Editing a nanobody against glutaredoxin 1

The target is glutaredoxin 1 from Alphaproteobacteria: MYDIYTRPNCVWCVRAKDLLSRKGIKFNDLDITNDDLRNDLKSKAPGIKTIPQIFMNGKRIGDYNDLVEHLKITNKI

The starting nanobody, numbered sequentially along its chain, is: QVQLVETGGGLVQPGGSLKLSCAASGSISSIGFAGWYRQAPGKQRELVATMGSAGDFASEDSVKGRFTISRDNAKNTVYLQMNSLKPEDTAVYYCNADFEDDPLVEYWGQGTQVTVSS

Folding the sequences together gives this model.
């Protein structure tokens, strides 16, 4: 299960979600304007300041470029 | 052969407006994801506006409220409406897109120059 931490009006968040949707990959959109989700992200990725942040089964993949590389390595793209 | 061609660039005074067009040709399907990038001299290319295939869109904070991305699927064309232009918007603007039938095979235009100067 993919989890993507996002914020409103985020050009790279739109791109990351579009990539997953068009590949038929299910994901959760975790909008960090919710304080609980923001704190959850801080706990899971301390010191990381950028959005989006993508996880798979609780393990951090990284940003959009990391997601693309991950999908290439796992033959999902 | 698929091509993306940007038009609409030029010289404009601060506070002015331009509308950039990115027309796709040679594709059998509609534009899927689309984005506008810009690159100023000595700087890295940056994504300034994007639109997903489902119609969700965003723009970079520095252009928020001034730049609006849109599309016309009948013409297979993506637009960037640029209002309240500032000298710091001076850059070459590039269209980047993929197509519905082959996502992640991305295409780039050659770019169009936008110069904002008094």
């Amino acid at each position: 299960m993919y989890d993507i931490y996002t914020r409103p009006n985020c050009v790279w968040c739109v791109r990351a979600k579009d990539l997953l949707s068009r590949k038929g990959i299910k994901f959760n959109d975790l909008d960090i304007t919710n304080d609980d989700l923001r704190n959850d992200l801080k706990s899971k990725a301390p010191g990381i300041k950028t959005i989006p942040q993508i996880f798979m089964n609780g393990k951090r993949i990284g940003d959009y470029n990391d997601l693309v590389e991950h999908l290439k390595i796992t033959n999902k793209i | 052969q698929v091509q993306l061609v940007e038009t609409g660039g030029g010289l404009v005074q601060p506070g002015g407006s331009l509308k950039l067009s990115c027309a796709a040709s040679g594709s059998i399907s509609s534009i899927g994801f689309a984005g506008w990038y810009r690159q100023a001299p000595g700087k890295q290319r940056e994504l300034v506006a994007t639109m997903g295939s489902a119609g969700d869109f965003a723009s970079e904070d520095s252009v928020k409220g001034r730049f609006t991305i849109s599309r016309d699927n009948a013409k297979n064309t993506v637009y960037l409406q640029m209002n309240s232009l500032k000298p710091e918007d001076t850059a070459v603007y590039y269209c980047n897109a993929d197509f519905e039938d082959d996502p992640l095979v991305e295409y780039w235009g050659q770019g169009t120059q936008v110069t904002v100067s008094s």

All structures and binding effects here are computed predictions, not measurements.

Mutant 1. In our computational screen, D56W is predicted to strengthen binding. In the binder's CDR2, D56 only grazes target V14. Tryptophan lies against target K17, D18 and F27, and hydrogen bonds to S21 and, through the backbone, to D18. Its broad ring probably suits this surface better than a short acid. The whole pose shifts too, with the binder's S53 gaining a hydrogen bond to target R22 and its T50 leaving target V11 and V14. We carry D56W forward in the parent sequence, our best design so far.

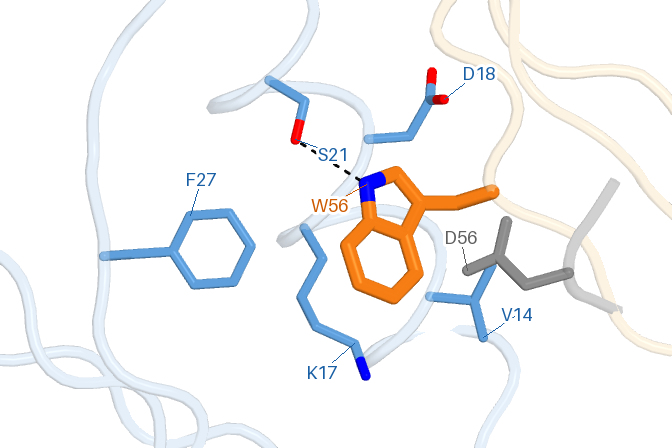
D56W with target V14, K17, D18, S21 and F27, showing the old side chain in gray, the new one in orange and target residues in blue. Throughout, dashed lines are the polar contacts of just the one model drawn; some don't hold up in repeat predictions, and the text doesn't count them.

Mutant 2. The E106D variant is expected to gain affinity for the target. In CDR3, glutamate forms a salt bridge with target R15, while aspartate, one carbon shorter, hardly reaches it. Giving up a salt bridge would ordinarily be a cost, so the contacts do not explain this result. E106D joins the parent sequence.

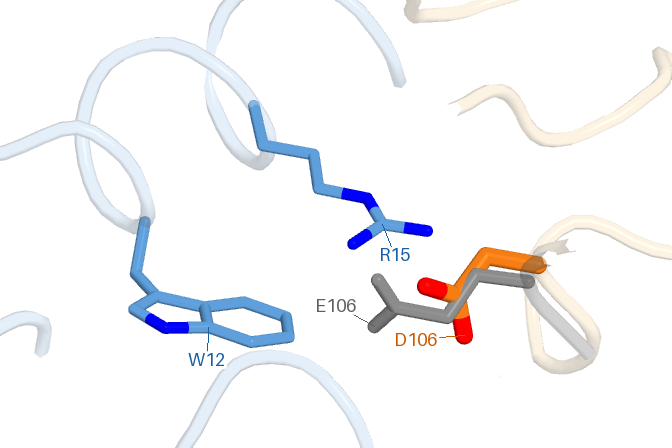
E106D with target W12 and R15.

Mutant 3. The modeled complex suggests that W56V/D106R greatly loosens binding relative to the parent sequence. Valine at binder position 56 keeps no steady contact where tryptophan covers target K17, D18 and F27. Arginine at 106 rests against target R15, bringing two positive charges together. Lost packing and charge repulsion are both plausible causes, and this pair cannot separate them. We keep neither edit.

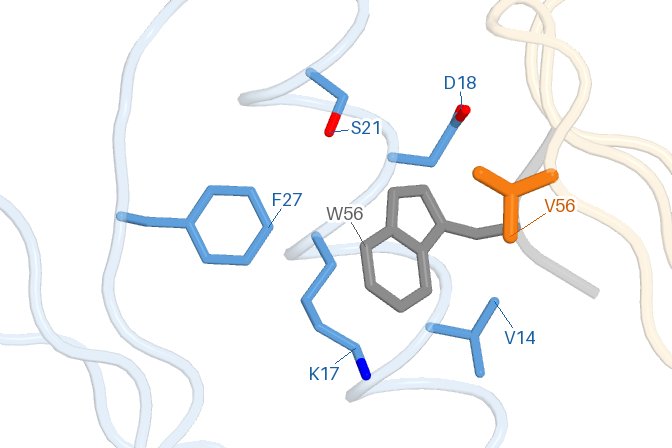
W56V with target V14, K17, D18, S21 and F27.

Mutant 4. The D98E variant is predicted to show stronger binding than the parent sequence. At this stage, D98 in CDR3 has a salt bridge to target R15 alone. Glutamate packs against R15, bridges both R15 and R22, and hydrogen bonds to target Y64. The extra carbon seems to let one acid reach two arginines on the same helix. The binder's D106 also gains a salt bridge to R15. We carry D98E forward.

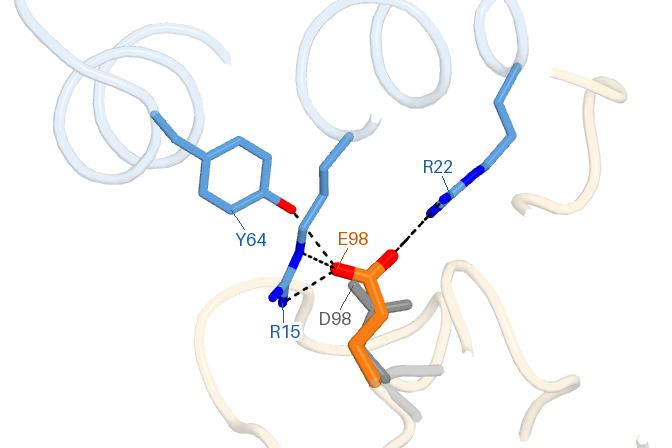
D98E with target R15, R22 and Y64.

Mutant 5. G55D/P103V is predicted to weaken binding severely. In the parent sequence, the backbone of G55 in CDR2 hydrogen bonds to target D18. P103 in CDR3 nestles against target L19, V68 and I77, with backbone hydrogen bonds to R15 and Y64. The mutant cannot be placed on the target reliably, so we have no new contacts to read. An acid near D18 could be repelled, and losing proline could relax CDR3, but either is conjecture. Both edits are dropped.

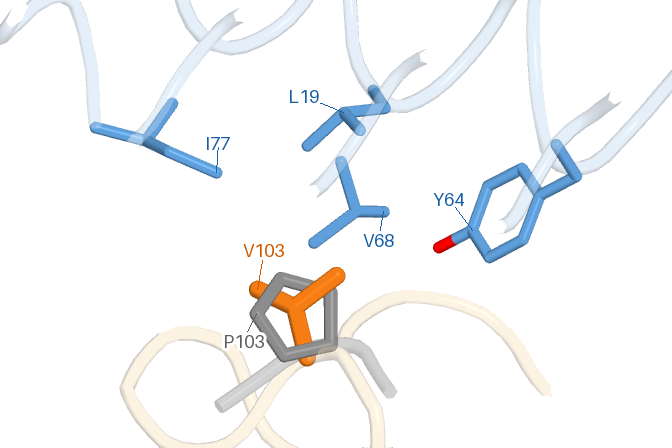
P103V with target L19, Y64, V68 and I77.

Mutant 6. We expect the W56S variant to lose a great deal of affinity. Serine hydrogen bonds to target D18, but gives up tryptophan's packing against K17, D18 and F27 and its bond to S21. Next door, the binder's G55 loses its backbone bond to D18. Here position 56 changes alone, and the likely lesson is that one small polar group cannot replace a large ring. W56 stays.

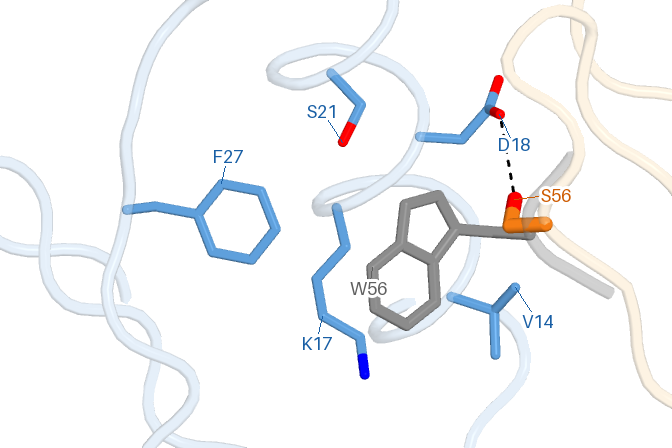
W56S with target V14, K17, D18, S21 and F27.

Mutant 7. The model suggests that L104F makes binding much looser than in the parent sequence. This CDR3 leucine sits against target N65, V68 and E69. Phenylalanine keeps all three and adds K72, so the contacts alone do not account for the drop. Perhaps a rigid aromatic ring fits poorly on this largely polar patch. We keep the leucine.

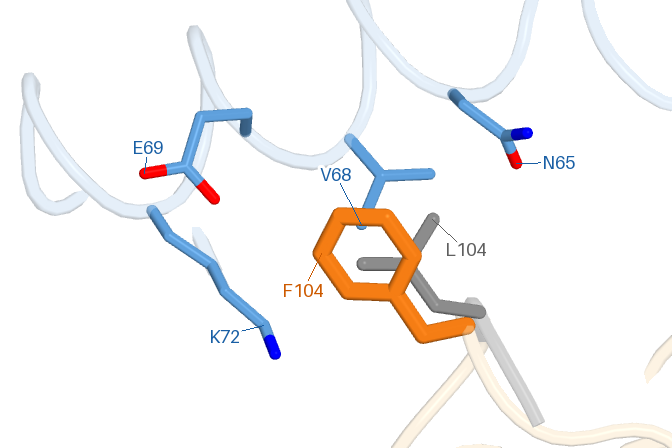
L104F with target N65, V68, E69 and K72.

Mutant 8. The G32A variant is expected to bind more weakly than the parent sequence. G32, in CDR1, only brushes target R22, and alanine's methyl group presses against it. Meanwhile CDR3 gives ground: E100 comes away from target R22, and P103 loses its packing on target L19 and its backbone bond to R15. Even a methyl group may crowd this spot, so G32 remains.

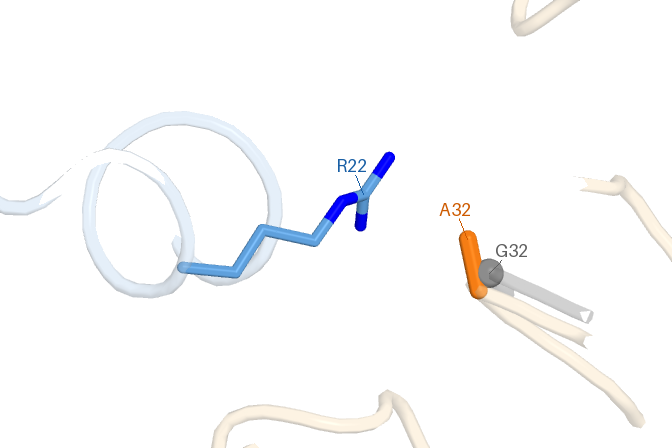
G32A with target R22.

Mutant 9. For S53K, the prediction is essentially unchanged binding. In CDR2, both residues make a backbone hydrogen bond to target D18. Serine also hydrogen bonds to target R22, whereas lysine lies against it. The binder's E98 loses its salt bridge to target R15 and its bond to Y64, with little apparent cost. The backbone contact may be what counts at 53. With nothing gained, the parent sequence stands.

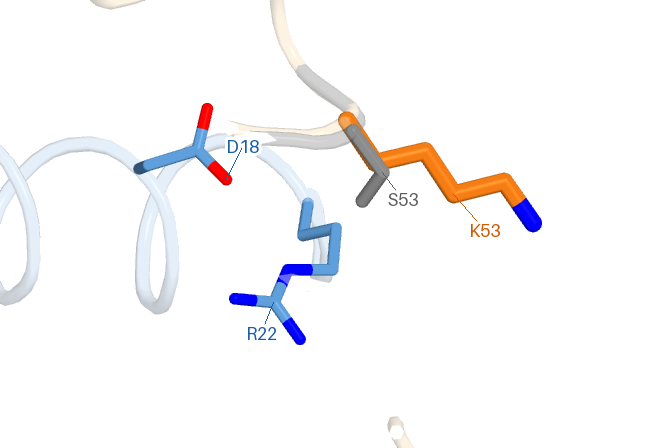
S53K with target D18 and R22.

Mutant 10. The D102E variant is expected to keep about the affinity of the parent sequence. Aspartate in CDR3 pairs with target K72, while the longer glutamate finds no lasting partner. Elsewhere, the binder's D61 and N96 gain hydrogen bonds to target N9 and R15, respectively, and its E98 loses the bridge to R22. These changes may cancel, or the K72 bridge may contribute little. We retain D102.

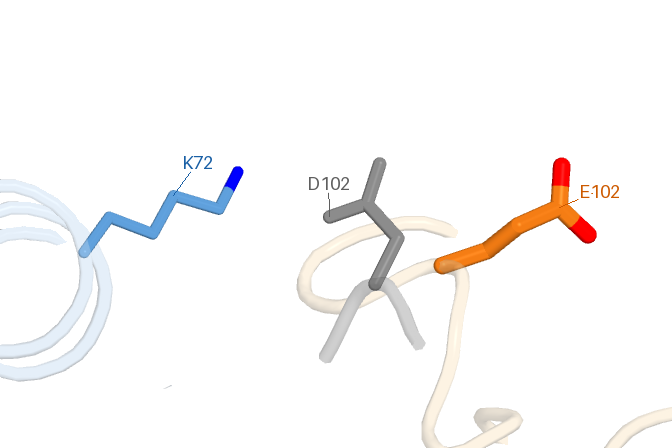
D102E with target K72.

Mutant 11. The modeled complex indicates that D106G loosens binding sharply. In the current parent sequence, D106 has a salt bridge with target R15, and glycine makes no stable contact. The binder's E98 also stops packing on R15, and P103 loses its backbone bond there. Because aspartate is already favored in mutant 2 without that bridge, its role may include holding CDR3 in shape, which flexible glycine would do poorly. D106 stays.

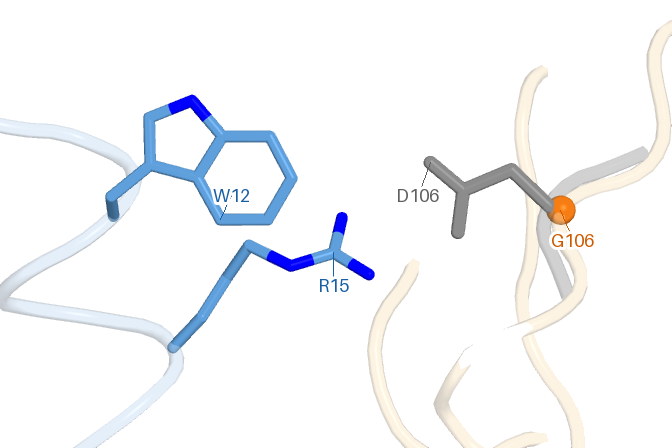
D106G with target W12 and R15.

Mutant 12. G55I is predicted to give far weaker binding than the parent sequence. Glycine's backbone hydrogen bond to target D18 disappears, and isoleucine scarcely meets that residue. The binder's W56 loses its own backbone bond to D18 as well. This CDR2 turn probably needs glycine's small size or backbone freedom, which would also fit the result for the pair containing G55D. We discard the edit.

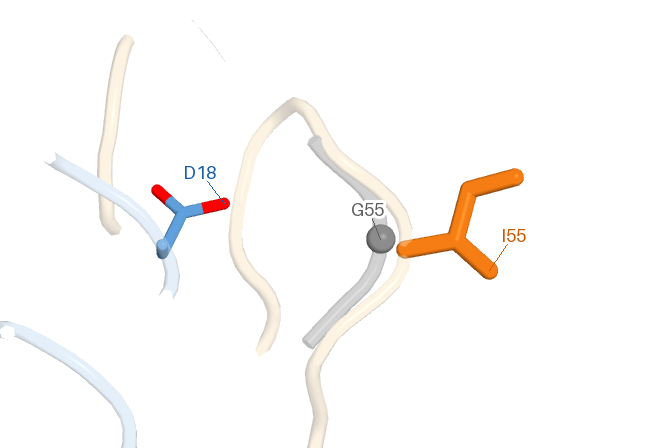
G55I with target D18.

Mutant 13. Our calculations predict that A58L/L104S strengthens binding. In CDR2, alanine makes only glancing contact with target V14, while leucine reaches N9 in a target loop and V11 in the adjoining helix. In CDR3, serine keeps the contact with target V68 and lets go of N65 and E69. Added nonpolar packing at 58 could help, as could less bulk at 104, but we cannot credit either alone. Both enter the parent sequence.

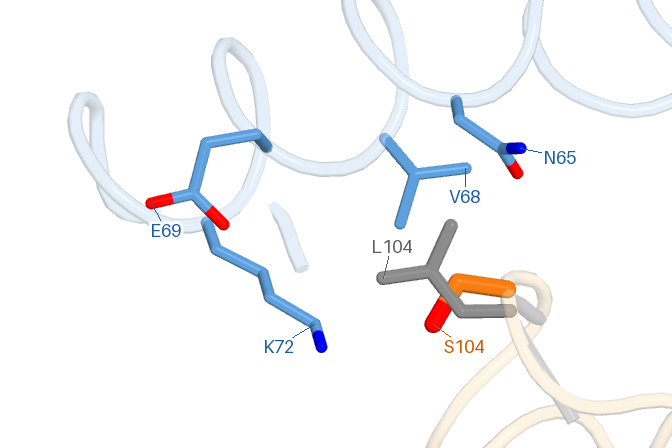
L104S with target N65, V68, E69 and K72.

Mutant 14. The W56I/L58Y variant is expected to suffer a large loss of affinity. Isoleucine at 56 packs against target V14, K17 and D18 and keeps the backbone bond to D18, but misses F27 and S21. Tyrosine at 58 touches target N9 and V11, just as leucine does. The result fits the earlier cost of removing tryptophan, though tyrosine may share the blame. Neither edit is kept.

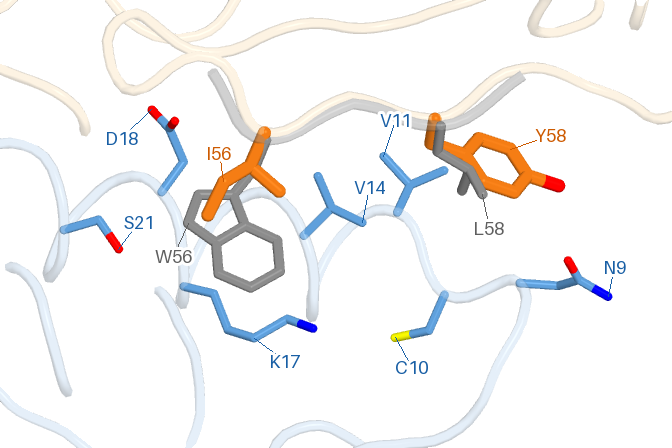
W56I/L58Y with target N9, C10, V11, V14, K17, D18 and S21.

Mutant 15. Modeling suggests that G32W greatly loosens binding compared with the parent sequence. Where glycine hardly meets target R22, tryptophan packs against both L19 and R22. Contacts rearrange around it: the binder's E100 gains a salt bridge to R22, but E98 loses its own, and the binder's F33 and L47 leave target V11. The ring appears to win its contacts by displacing others. We keep glycine.

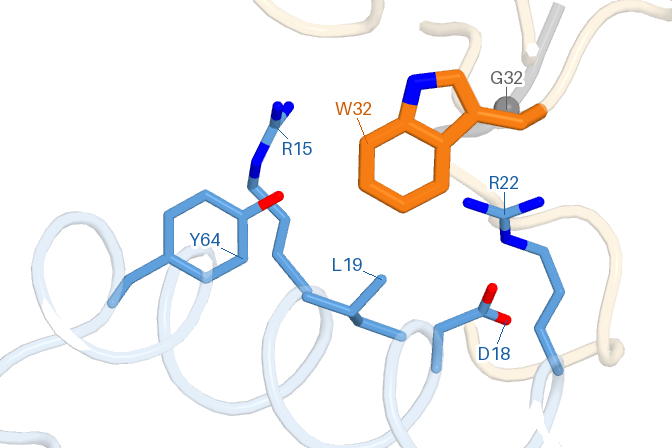
G32W with target R15, D18, L19, R22 and Y64.

Mutant 16. The S53Q variant is expected to bind about as well as the parent sequence. Like lysine, glutamine preserves the backbone bond to target D18 and trades serine's hydrogen bond to R22 for packing. The binder's E100 slips off R22. Position 53 seems to tolerate longer polar side chains without benefiting from them, and S53 remains.

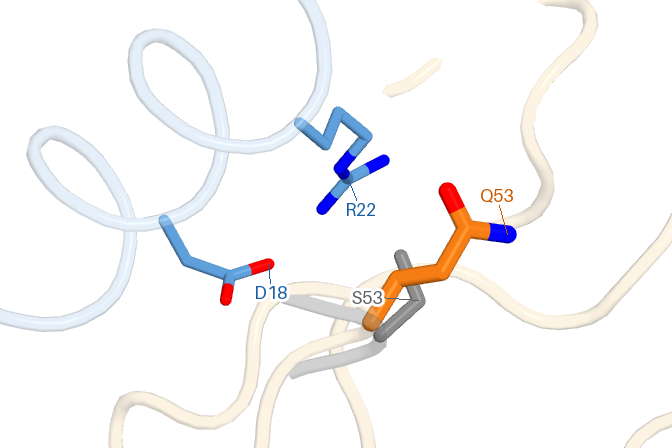
S53Q with target D18 and R22.

Mutant 17. In the calculations, G32Y is predicted to weaken binding. Tyrosine leans on target R22, which glycine only skims. The binder's framework residues D61 and K64 gain hydrogen bonds to target N9, but again E98 loses its bridge to R22, and F33 and L47 lose target V11. Alanine, tryptophan and tyrosine all contact R22 and all fare worse, suggesting that this space is best left open. The parent sequence is unchanged.

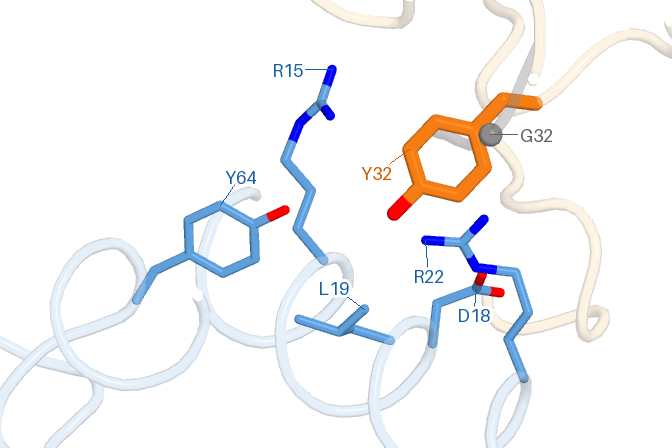
G32Y with target R15, D18, L19, R22 and Y64.

Mutant 18. We expect the L58F variant to lose affinity. Phenylalanine and leucine both rest against target N9 and V11, so the contacts offer no clear reason. A flat ring may fit here less comfortably than a branched aliphatic chain, which is also consistent with the pair containing L58Y. L58 stays.

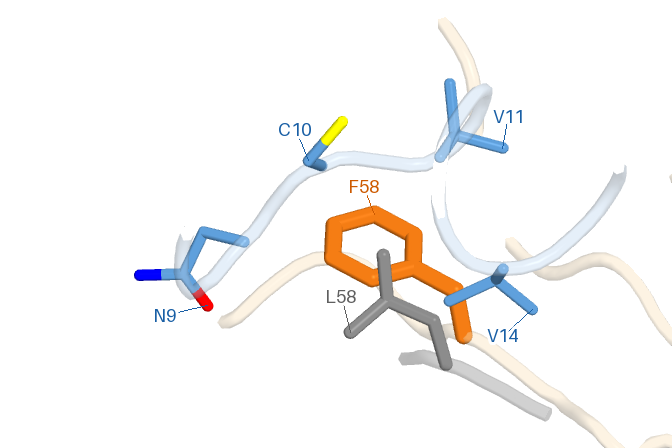
L58F with target N9, C10, V11 and V14.

Mutant 19. The modeled complex suggests that F33L/E100D tightens binding relative to the parent sequence. In CDR1, phenylalanine touches target V11, V14 and R15, and leucine keeps only R15. In CDR3, glutamate merely rests against target R22, while aspartate forms a salt bridge with it. The binder's L58 adds a contact with target C10, although S53 loses its hydrogen bond to R22 and D106 its bridge to R15. Better charge pairing or a better fit could explain the gain, but neither edit is tested alone. We keep both.

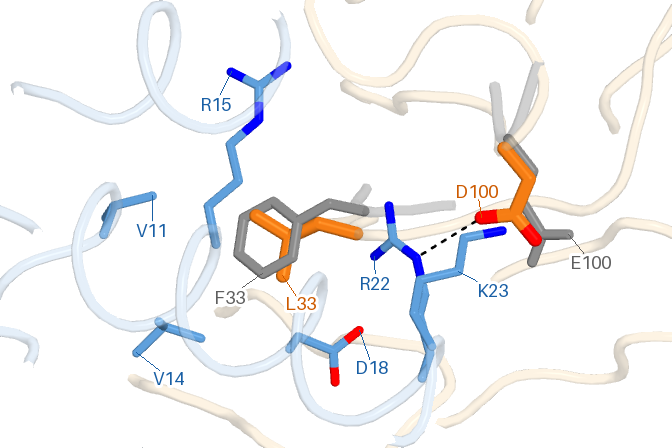
F33L/E100D with target V11, V14, R15, D18, R22 and K23.

That mutant is the best design overall, carrying F33L/D56W/A58L/D98E/E100D/L104S/E106D. It is predicted to bind far better than the starting nanobody, and its interface is modeled with confidence.

The final sequence is: QVQLVETGGGLVQPGGSLKLSCAASGSISSIGLAGWYRQAPGKQRELVATMGSAGWFLSEDSVKGRFTISRDNAKNTVYLQMNSLKPEDTAVYYCNAEFDDDPSVDYWGQGTQVTVSS

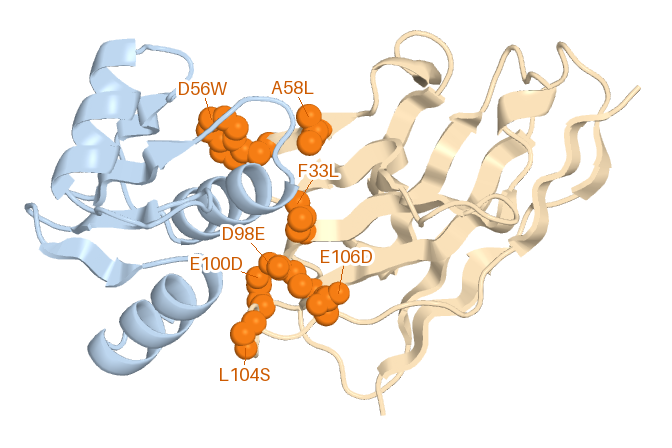
The final complex, with the target in pale blue, the binder in pale orange and side chains that differ from the start as orange spheres.

So what does this target want? The predictions favor a binder that grips the helix bearing R15, D18 and R22. In CDR2, the backbones of residues 53 through 56 all hydrogen bond to target D18, with glycine preferred at 55 and some latitude for polar side chains at 53. Position 56 calls for tryptophan, whose ring spans target K17, D18 and F27. Leucine at 58 covers target N9, C10 and V11, while framework L47 also meets V11 and the binder's L33 lies against R15.

In CDR3, the predictions favor acids of the appropriate length: glutamate at 98 to reach target R15 and R22, and aspartate at 100 to pair with R22. Aspartate is also favored at 106, though it ends without a salt bridge, while the bridge from binder D102 to target K72 appears dispensable. Proline at 103 fills the nonpolar patch of target L19, V68 and I77, and a small serine is enough at 104. The edits to 33, 100 and 103, and the retained ones at 58 and 104, come only in pairs, so those preferences are less certain.

Finally, the predictions argue against adding a side chain at binder position 32 or 55, shrinking 56, placing an aromatic ring at 58 or 104, or putting glycine, and probably a positive charge, at 106. Extra contacts tend to be poor value when they disturb the binder's hold on target R15, D18 and R22.